# Minibinder mutations against an RNA-binding S4 domain-containing protein

The target was an RNA-binding S4 domain-containing protein from Alphaproteobacteria.

Target sequence: MRRPEESPPERLRIDVWLWRARVARTRALAVGLVQSGHVRVNGQRVRAPGHGLKRGDVLTIALSAAVRVLRVAEFGERRGPAAEAQALFEELGDGDGRLA

Starting binder sequence: GDEELEKYMDILIELLKQYGREDKKLAKKLLRIFLSVVKKVKSQEIRDDYLNKMVEAQDEQGLFKDPSFGEMFEKYHEEQ

Modelled complex:
């Protein structure tokens, strides 16, 4: 038996997702990454922190020392510990270019 | 201590909520002052909490239509 409040949402704001996934330590940092043009969703640069992600979206995230390519697997309900965060994505572009 | 800095950060967030929608120059000045205060907080947990509170306040004021607000957060992050 499922309650409506337990149903997963269809979309989640990109800034919240980056924070829950522990890509950014704070939501402020997630907003900064997005607004500075460091994040692409399915190849398209996204600058709106409220951009709605879908499961299956592929993010390319340019960090100071690395580029990460992540497929959105889940949204979660909170920013949990590292193990919980790792369940929110599949790492695709760990330096091998399989997604490119 | 951090308790006194928290009072300052609360005030700056409240001022941003009161004036930020109507005066974007003031909002940027408030954020700049806020970031200078948050740097002095010793607890990383308190710093992160207040950064999230400020982001929420700015979002409520529609400030992220201007990307410079997010860019100020990224610059802060680079300095840490």
């Amino acid at each position: 038996m499922r309650r409506p409040e337990e149903s997963p949402p269809e979309r989640l704001r990109i800034d919240v997702w980056l924070w829950r996934a522990r890509v950014a330590r704070t939501r402020a940092l997630a907003v900064g990454l997005v607004q500075s043009g460091h994040v692409r969703v399915n190849g398209q640069r996204v600058r709106a922190p409220g951009h709605g992600l879908k499961r299956g979206d592929v993010l390319t995230i340019a960090l100071s020392a690395a580029v990460r390519v992540l497929r959105v697997a889940e949204f979660g309900e909170r920013r949990g510990p590292a193990a919980e965060a790792q369940a929110l994505f599949e790492e695709l572009g760990d330096g091998d270019g399989r997604l490119a | 201590g951090d308790e006194e800095l928290e009072k300052y950060m609360d005030i700056l967030i409240e001022l941003l909520k009161q004036y930020g929608r109507e005066d974007k120059k003031l909002a940027k000045k408030l954020l700049r002052i806020f970031l200078s205060v948050v740097k002095k907080v010793k607890s990383q947990e308190i710093r992160d909490d207040y950064l999230n509170k400020m982001v929420e306040a700015q979002d409520e004021q529609g400030l992220f239509k201007d990307p410079s607000f997010g860019e100020m957060f990224e610059k802060y992050h680079e300095e840490q």

All structures and changes in binding described here were predicted by computation, not measured.

## Helix 4 and the loop before it

In round 1, H77F improved predicted binding and became the running best. His77, in the binder's helix 4, had rested against target Leu29, and the phenylalanine reached Ala28 as well. These target residues form a small nonpolar patch on a helix, which probably suited a hydrocarbon ring better than a polar imidazole.

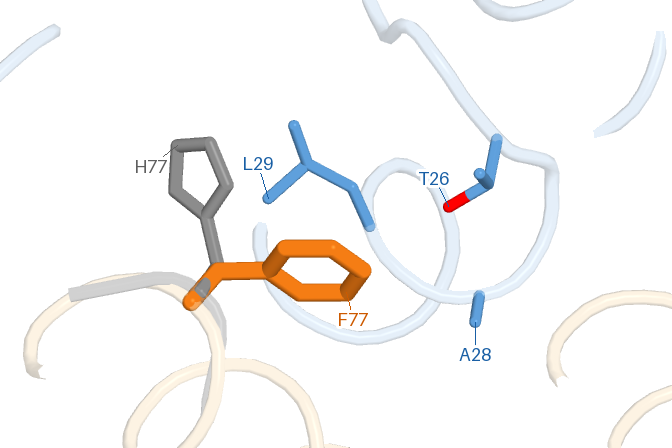
H77F beside target Thr26, Ala28 and Leu29, with the old side chain in gray, the new one in orange and target residues in blue. These views use one predicted model apiece and draw its polar contacts as dashes; a bond that most other predictions lack is treated as absent in the text.

Computed binding went down with F64I in round 2, and the mutation was dropped. Phe64, in the binder's loop, had lain against target Val31, Gln35 and Pro49. Isoleucine kept only the Val31 contact and the backbone hydrogen bond to Gln35, while binder Pro67 lost its contact with Gln35. A side chain that branches next to the backbone may have fitted this loop poorly.

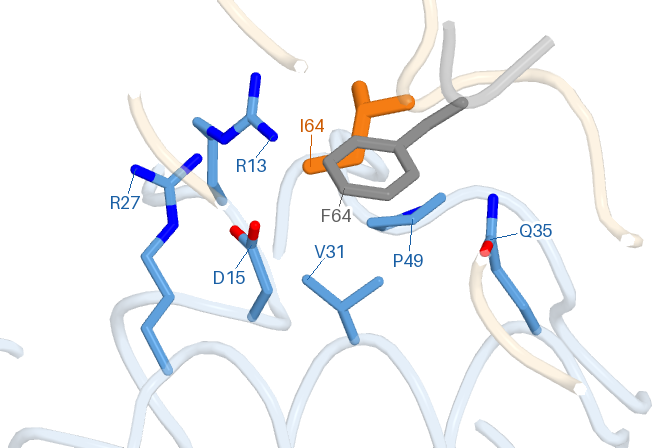
F64I with nearby target residues, including Val31, Gln35 and Pro49.

Round 3 tried G70S, which made predicted binding far weaker and was not kept. Gly70 in helix 4 had formed a backbone hydrogen bond to target Gln35, but with serine the binder could not be placed reliably on the target. The helix may pass too close to the target here to admit even a small side chain.

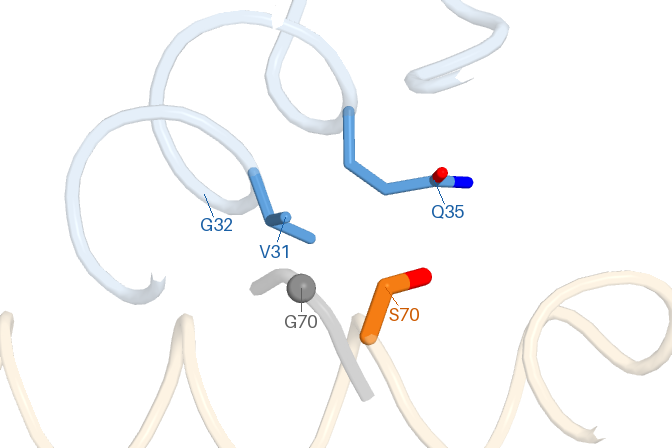
G70S near target Val31, Gly32 and Gln35.

With F64L in round 4, computed binding went up, giving a new running best. Leucine kept the contact with target Val31 and the backbone hydrogen bond to Gln35, but gave up the ring's packing against Gln35 and Pro49. Elsewhere, binder Glu74 gained a hydrogen bond to target Ser36. Leucine's own contacts matched those of isoleucine, so the difference may lie in shape: branching farther from the backbone could let it sit more comfortably in the loop.

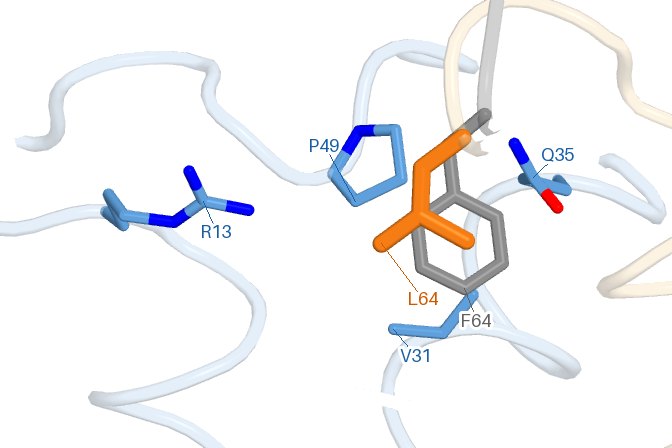
F64L among target Arg13, Val31, Gln35 and Pro49.

## Helix 1

Predicted binding was stronger after Q18K in round 5, and the mutation was carried forward. Neither glutamine nor lysine at this helix 1 position made a lasting contact with the target, and the only change at the interface was that binder Glu74 stopped packing against target His38. The contacts do not explain the gain.

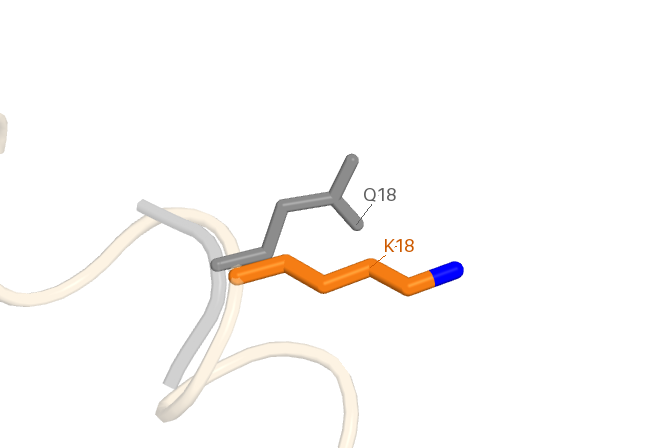
Q18K on the binder, with no target residue close enough to draw.

## Around target Val31, Gly32 and Gln35

P67K, in round 6, left predicted binding essentially unchanged, so proline stayed. Both residues leaned on target Gln35 from the binder's helix 4. The hydrocarbon stretch of lysine could apparently stand in for the proline ring, and its charge brought no evident benefit.

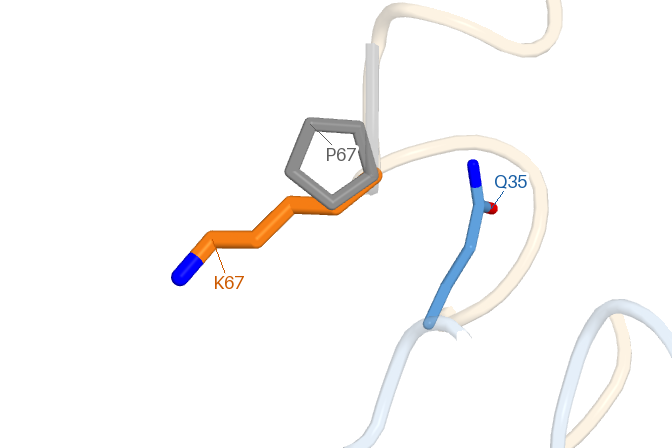
P67K next to target Gln35.

In round 7, L64N caused the modelled interface to deteriorate sharply, and leucine was retained. Asparagine preserved the loop's backbone hydrogen bond to target Gln35 but lost the contact with Val31. Binder Val55 also lost touch with Val31, as did binder Pro67 with Gln35, and a new backbone hydrogen bond from binder Asp66 to Gln35 did not compensate. Since asparagine is close to leucine in size, its polarity was the likely problem beside a nonpolar valine.

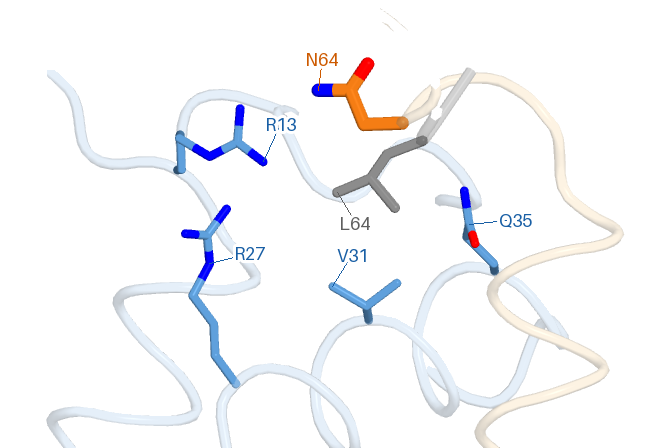
L64N with target Arg13, Arg27, Val31 and Gln35.

Round 8 introduced E74L; the modelled interface improved, and this variant became the running best. Glu74 in helix 4 had touched target Gly32 and Ser36 and formed hydrogen bonds to Ser36 and His38. Leucine kept only the Gly32 contact. A glycine leaves a shallow, open spot on a helix that a nonpolar side chain can cover, and the glutamate's hydrogen bonds may not have repaid the cost of drawing its charge out of water.

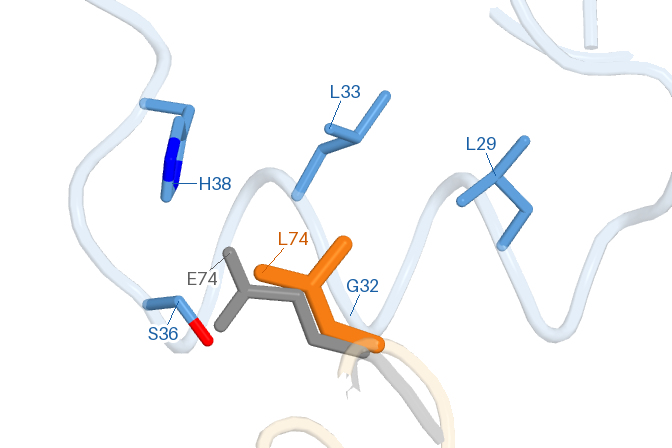
E74L facing target Leu29, Gly32, Leu33, Ser36 and His38.

## Along target Arg25 to Leu29

Computed binding stayed about level with E56D in round 9, and the running best kept its glutamate. Glu56 in helix 3 had only grazed target Arg27, whereas the shorter aspartate formed a salt bridge with it. That arginine was already paired with binder Asp59, which may be why another acidic partner added little.

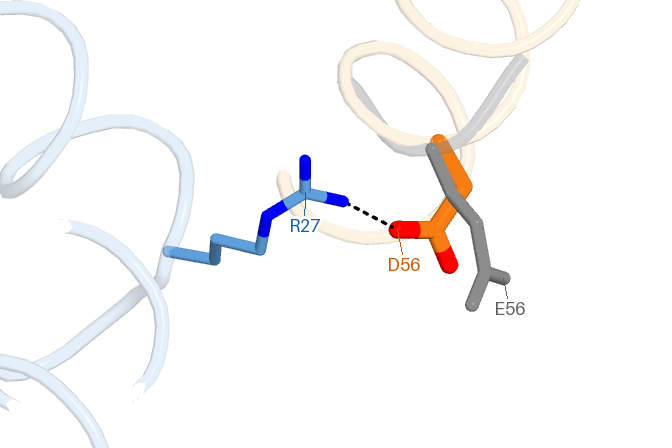
E56D alongside target Arg27.

F77W reduced predicted binding in round 10 and was set aside. In the running best, Phe77 in helix 4 covered target Thr26, Ala28 and Leu29. Tryptophan held on to Leu29 and reached Arg25 but lost Thr26 and Ala28, while binder Gln44 also came into contact with Arg25. The larger ring seems to have been unable to settle on the patch that phenylalanine fitted.

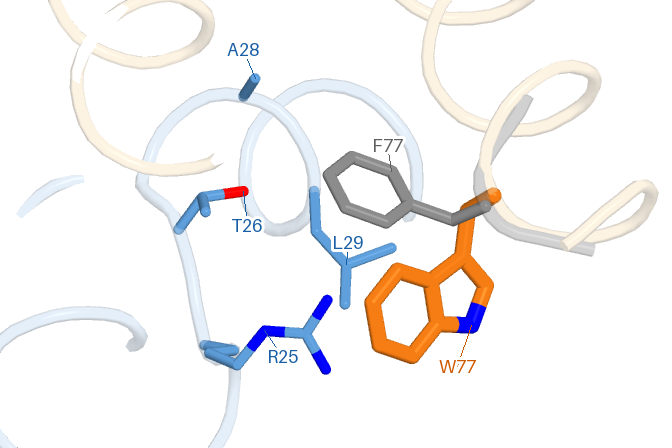
F77W near target Arg25, Thr26, Ala28 and Leu29.

Round 11 brought D48I, and computed binding went down steeply, so aspartate remained. From helix 3, Asp48 had nestled against target Arg25 and Thr26 and formed a salt bridge with the arginine. Isoleucine touched only Thr26. An uncharged side chain cannot pair with arginine, and losing this hold on the target's loop probably accounted for the drop.

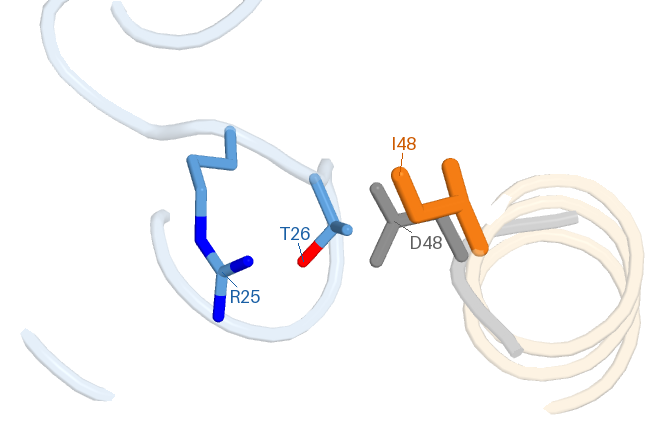
D48I beside target Arg25 and Thr26.

## The face of the target helix

Predicted binding was weaker with V55L in round 12, and the running best stood. Val55 in helix 3 sat against target Arg27, Ala28 and Val31. Leucine met the same residues, and binder Gln44 gained a contact with target Arg25, so the contacts alone do not account for the loss. One possibility is that the longer side chain crowded a space that valine already filled.

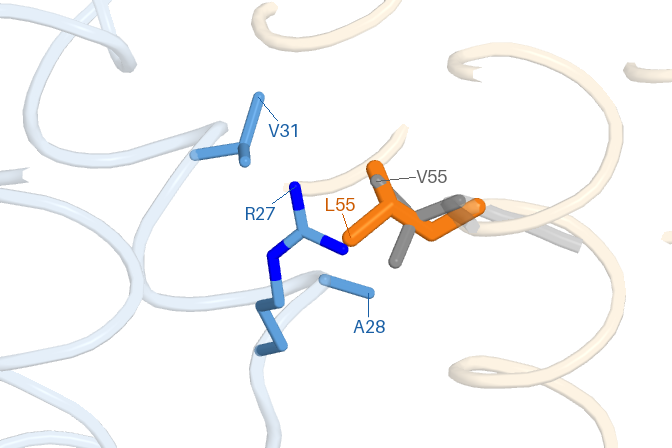
V55L with target Arg27, Ala28 and Val31.

In round 13, V55D greatly reduced predicted binding and was discarded. No dependable arrangement of the complex emerged, leaving no new contacts to compare. In the old arrangement, aspartate would have put a charge against nonpolar target Ala28 and Val31, a cost that nearby Arg27 presumably could not offset.

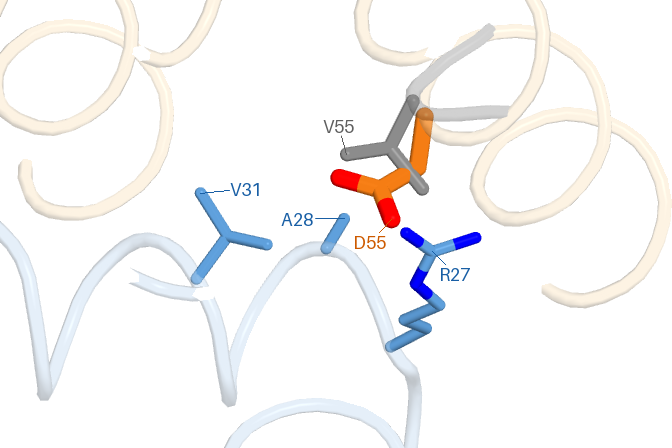
V55D laid onto the earlier design's pose, with target Arg27, Ala28 and Val31.

L74K followed in round 14, and the modelled interface deteriorated severely; leucine was kept. Leu74 in helix 4 had touched only target Gly32, while lysine extended to Ser36 and His38 as well. Both glutamate and lysine thus reached more of the target than leucine yet fared worse, suggesting that this spot prefers a nonpolar side chain to a charge of either sign.

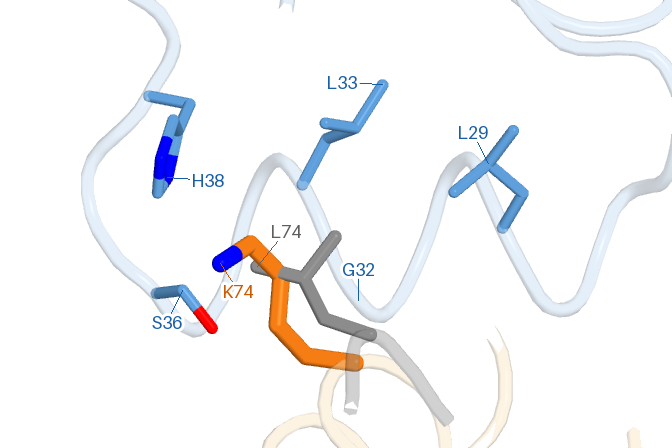
L74K facing target Leu29, Gly32, Leu33, Ser36 and His38.

With V55W in round 15, predicted binding was much weaker, and valine again stayed. Valine had fitted against target Arg27, Ala28 and Val31, but the tryptophan variant's position on the target was uncertain. Taken with the leucine result, this pointed to a tight space in which added bulk became increasingly costly.

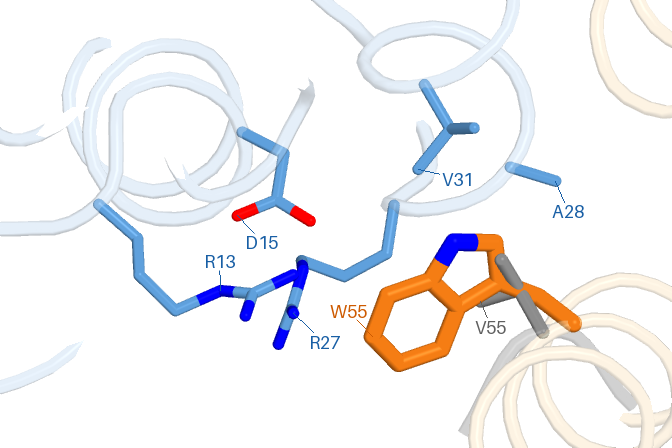
V55W with nearby target residues, including Arg27, Ala28 and Val31.

## Target Arg13 and Arg27

Round 16 tested D59Q, which sent computed binding far down and was not adopted. Asp59 in helix 3 had formed salt bridges with target Arg13 and Arg27, whereas glutamine found no stable partner. The binder shifted on the target, and its Asp48, Asn52 and Val55 lost their packing against target Arg25, Thr26 and Val31, respectively. The negative charge probably helped hold all of helix 3 in place, which a neutral amide could not do.

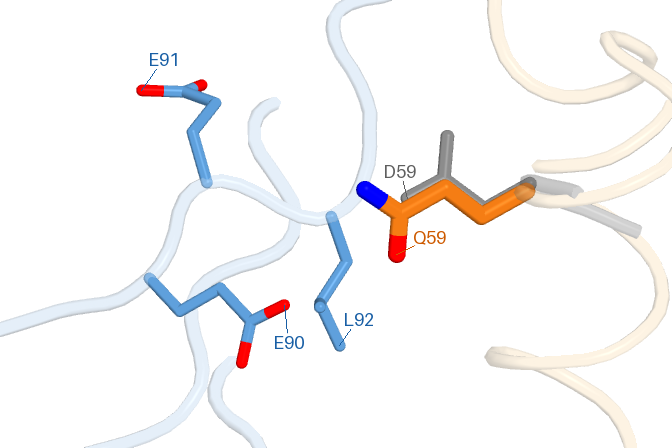
D59Q, with the old binder laid onto the new pose and target Glu90, Glu91 and Leu92 drawn.

## The whole interface

The best design overall was the one from round 8, carrying Q18K/F64L/E74L/H77F. Its predicted binding was far stronger than that of the starting design, and its interface was modelled with confidence.

Final binder sequence: GDEELEKYMDILIELLKKYGREDKKLAKKLLRIFLSVVKKVKSQEIRDDYLNKMVEAQDEQGLLKDPSFGEMFLKYFEEQ

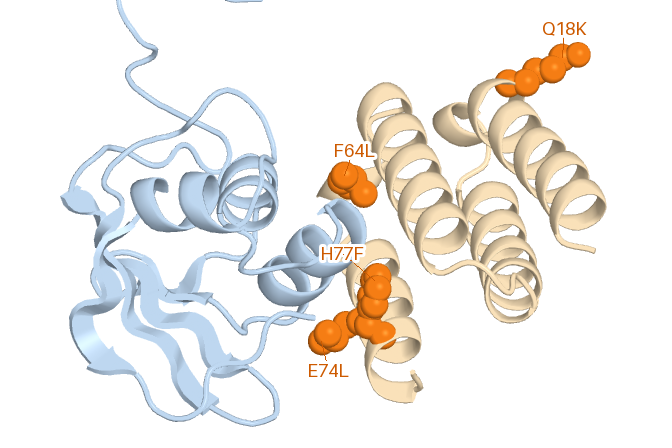
The final complex, with the target in pale blue, the binder in pale orange and the side chains of Q18K/F64L/E74L/H77F as orange spheres.

The predictions favored a binder that met the target's arginines with acidic side chains and covered its helix with nonpolar ones of matching size. On binder helix 3, this meant Asp48 for target Arg25, Asp59 for target Arg13 and Arg27, and a compact Val55 against target Arg27, Ala28 and Val31. In the loop and helix 4, it meant Leu64 on target Val31, Gly70 beside target Gln35, Leu74 over target Gly32, and Phe77 across target Thor26, Ala28 and Leu29.

Binder Asn52, hydrogen-bonded to the backbone of target Arg27, and binder Phe73, against target Ala28, also belonged to the interface but were never varied. Binder positions 56 and 67 tolerated the mutations tried, and Lys18 was favored for no visible reason.

The predictions argued against removing the charge at binder position 48 or 59, adding bulk at 55, 70 or 77, placing a charge at 55 or 74, and putting a polar or β-branched residue at 64. At these positions, a side chain's size, shape and polarity were a better guide to predicted binding than how much of the target it touched.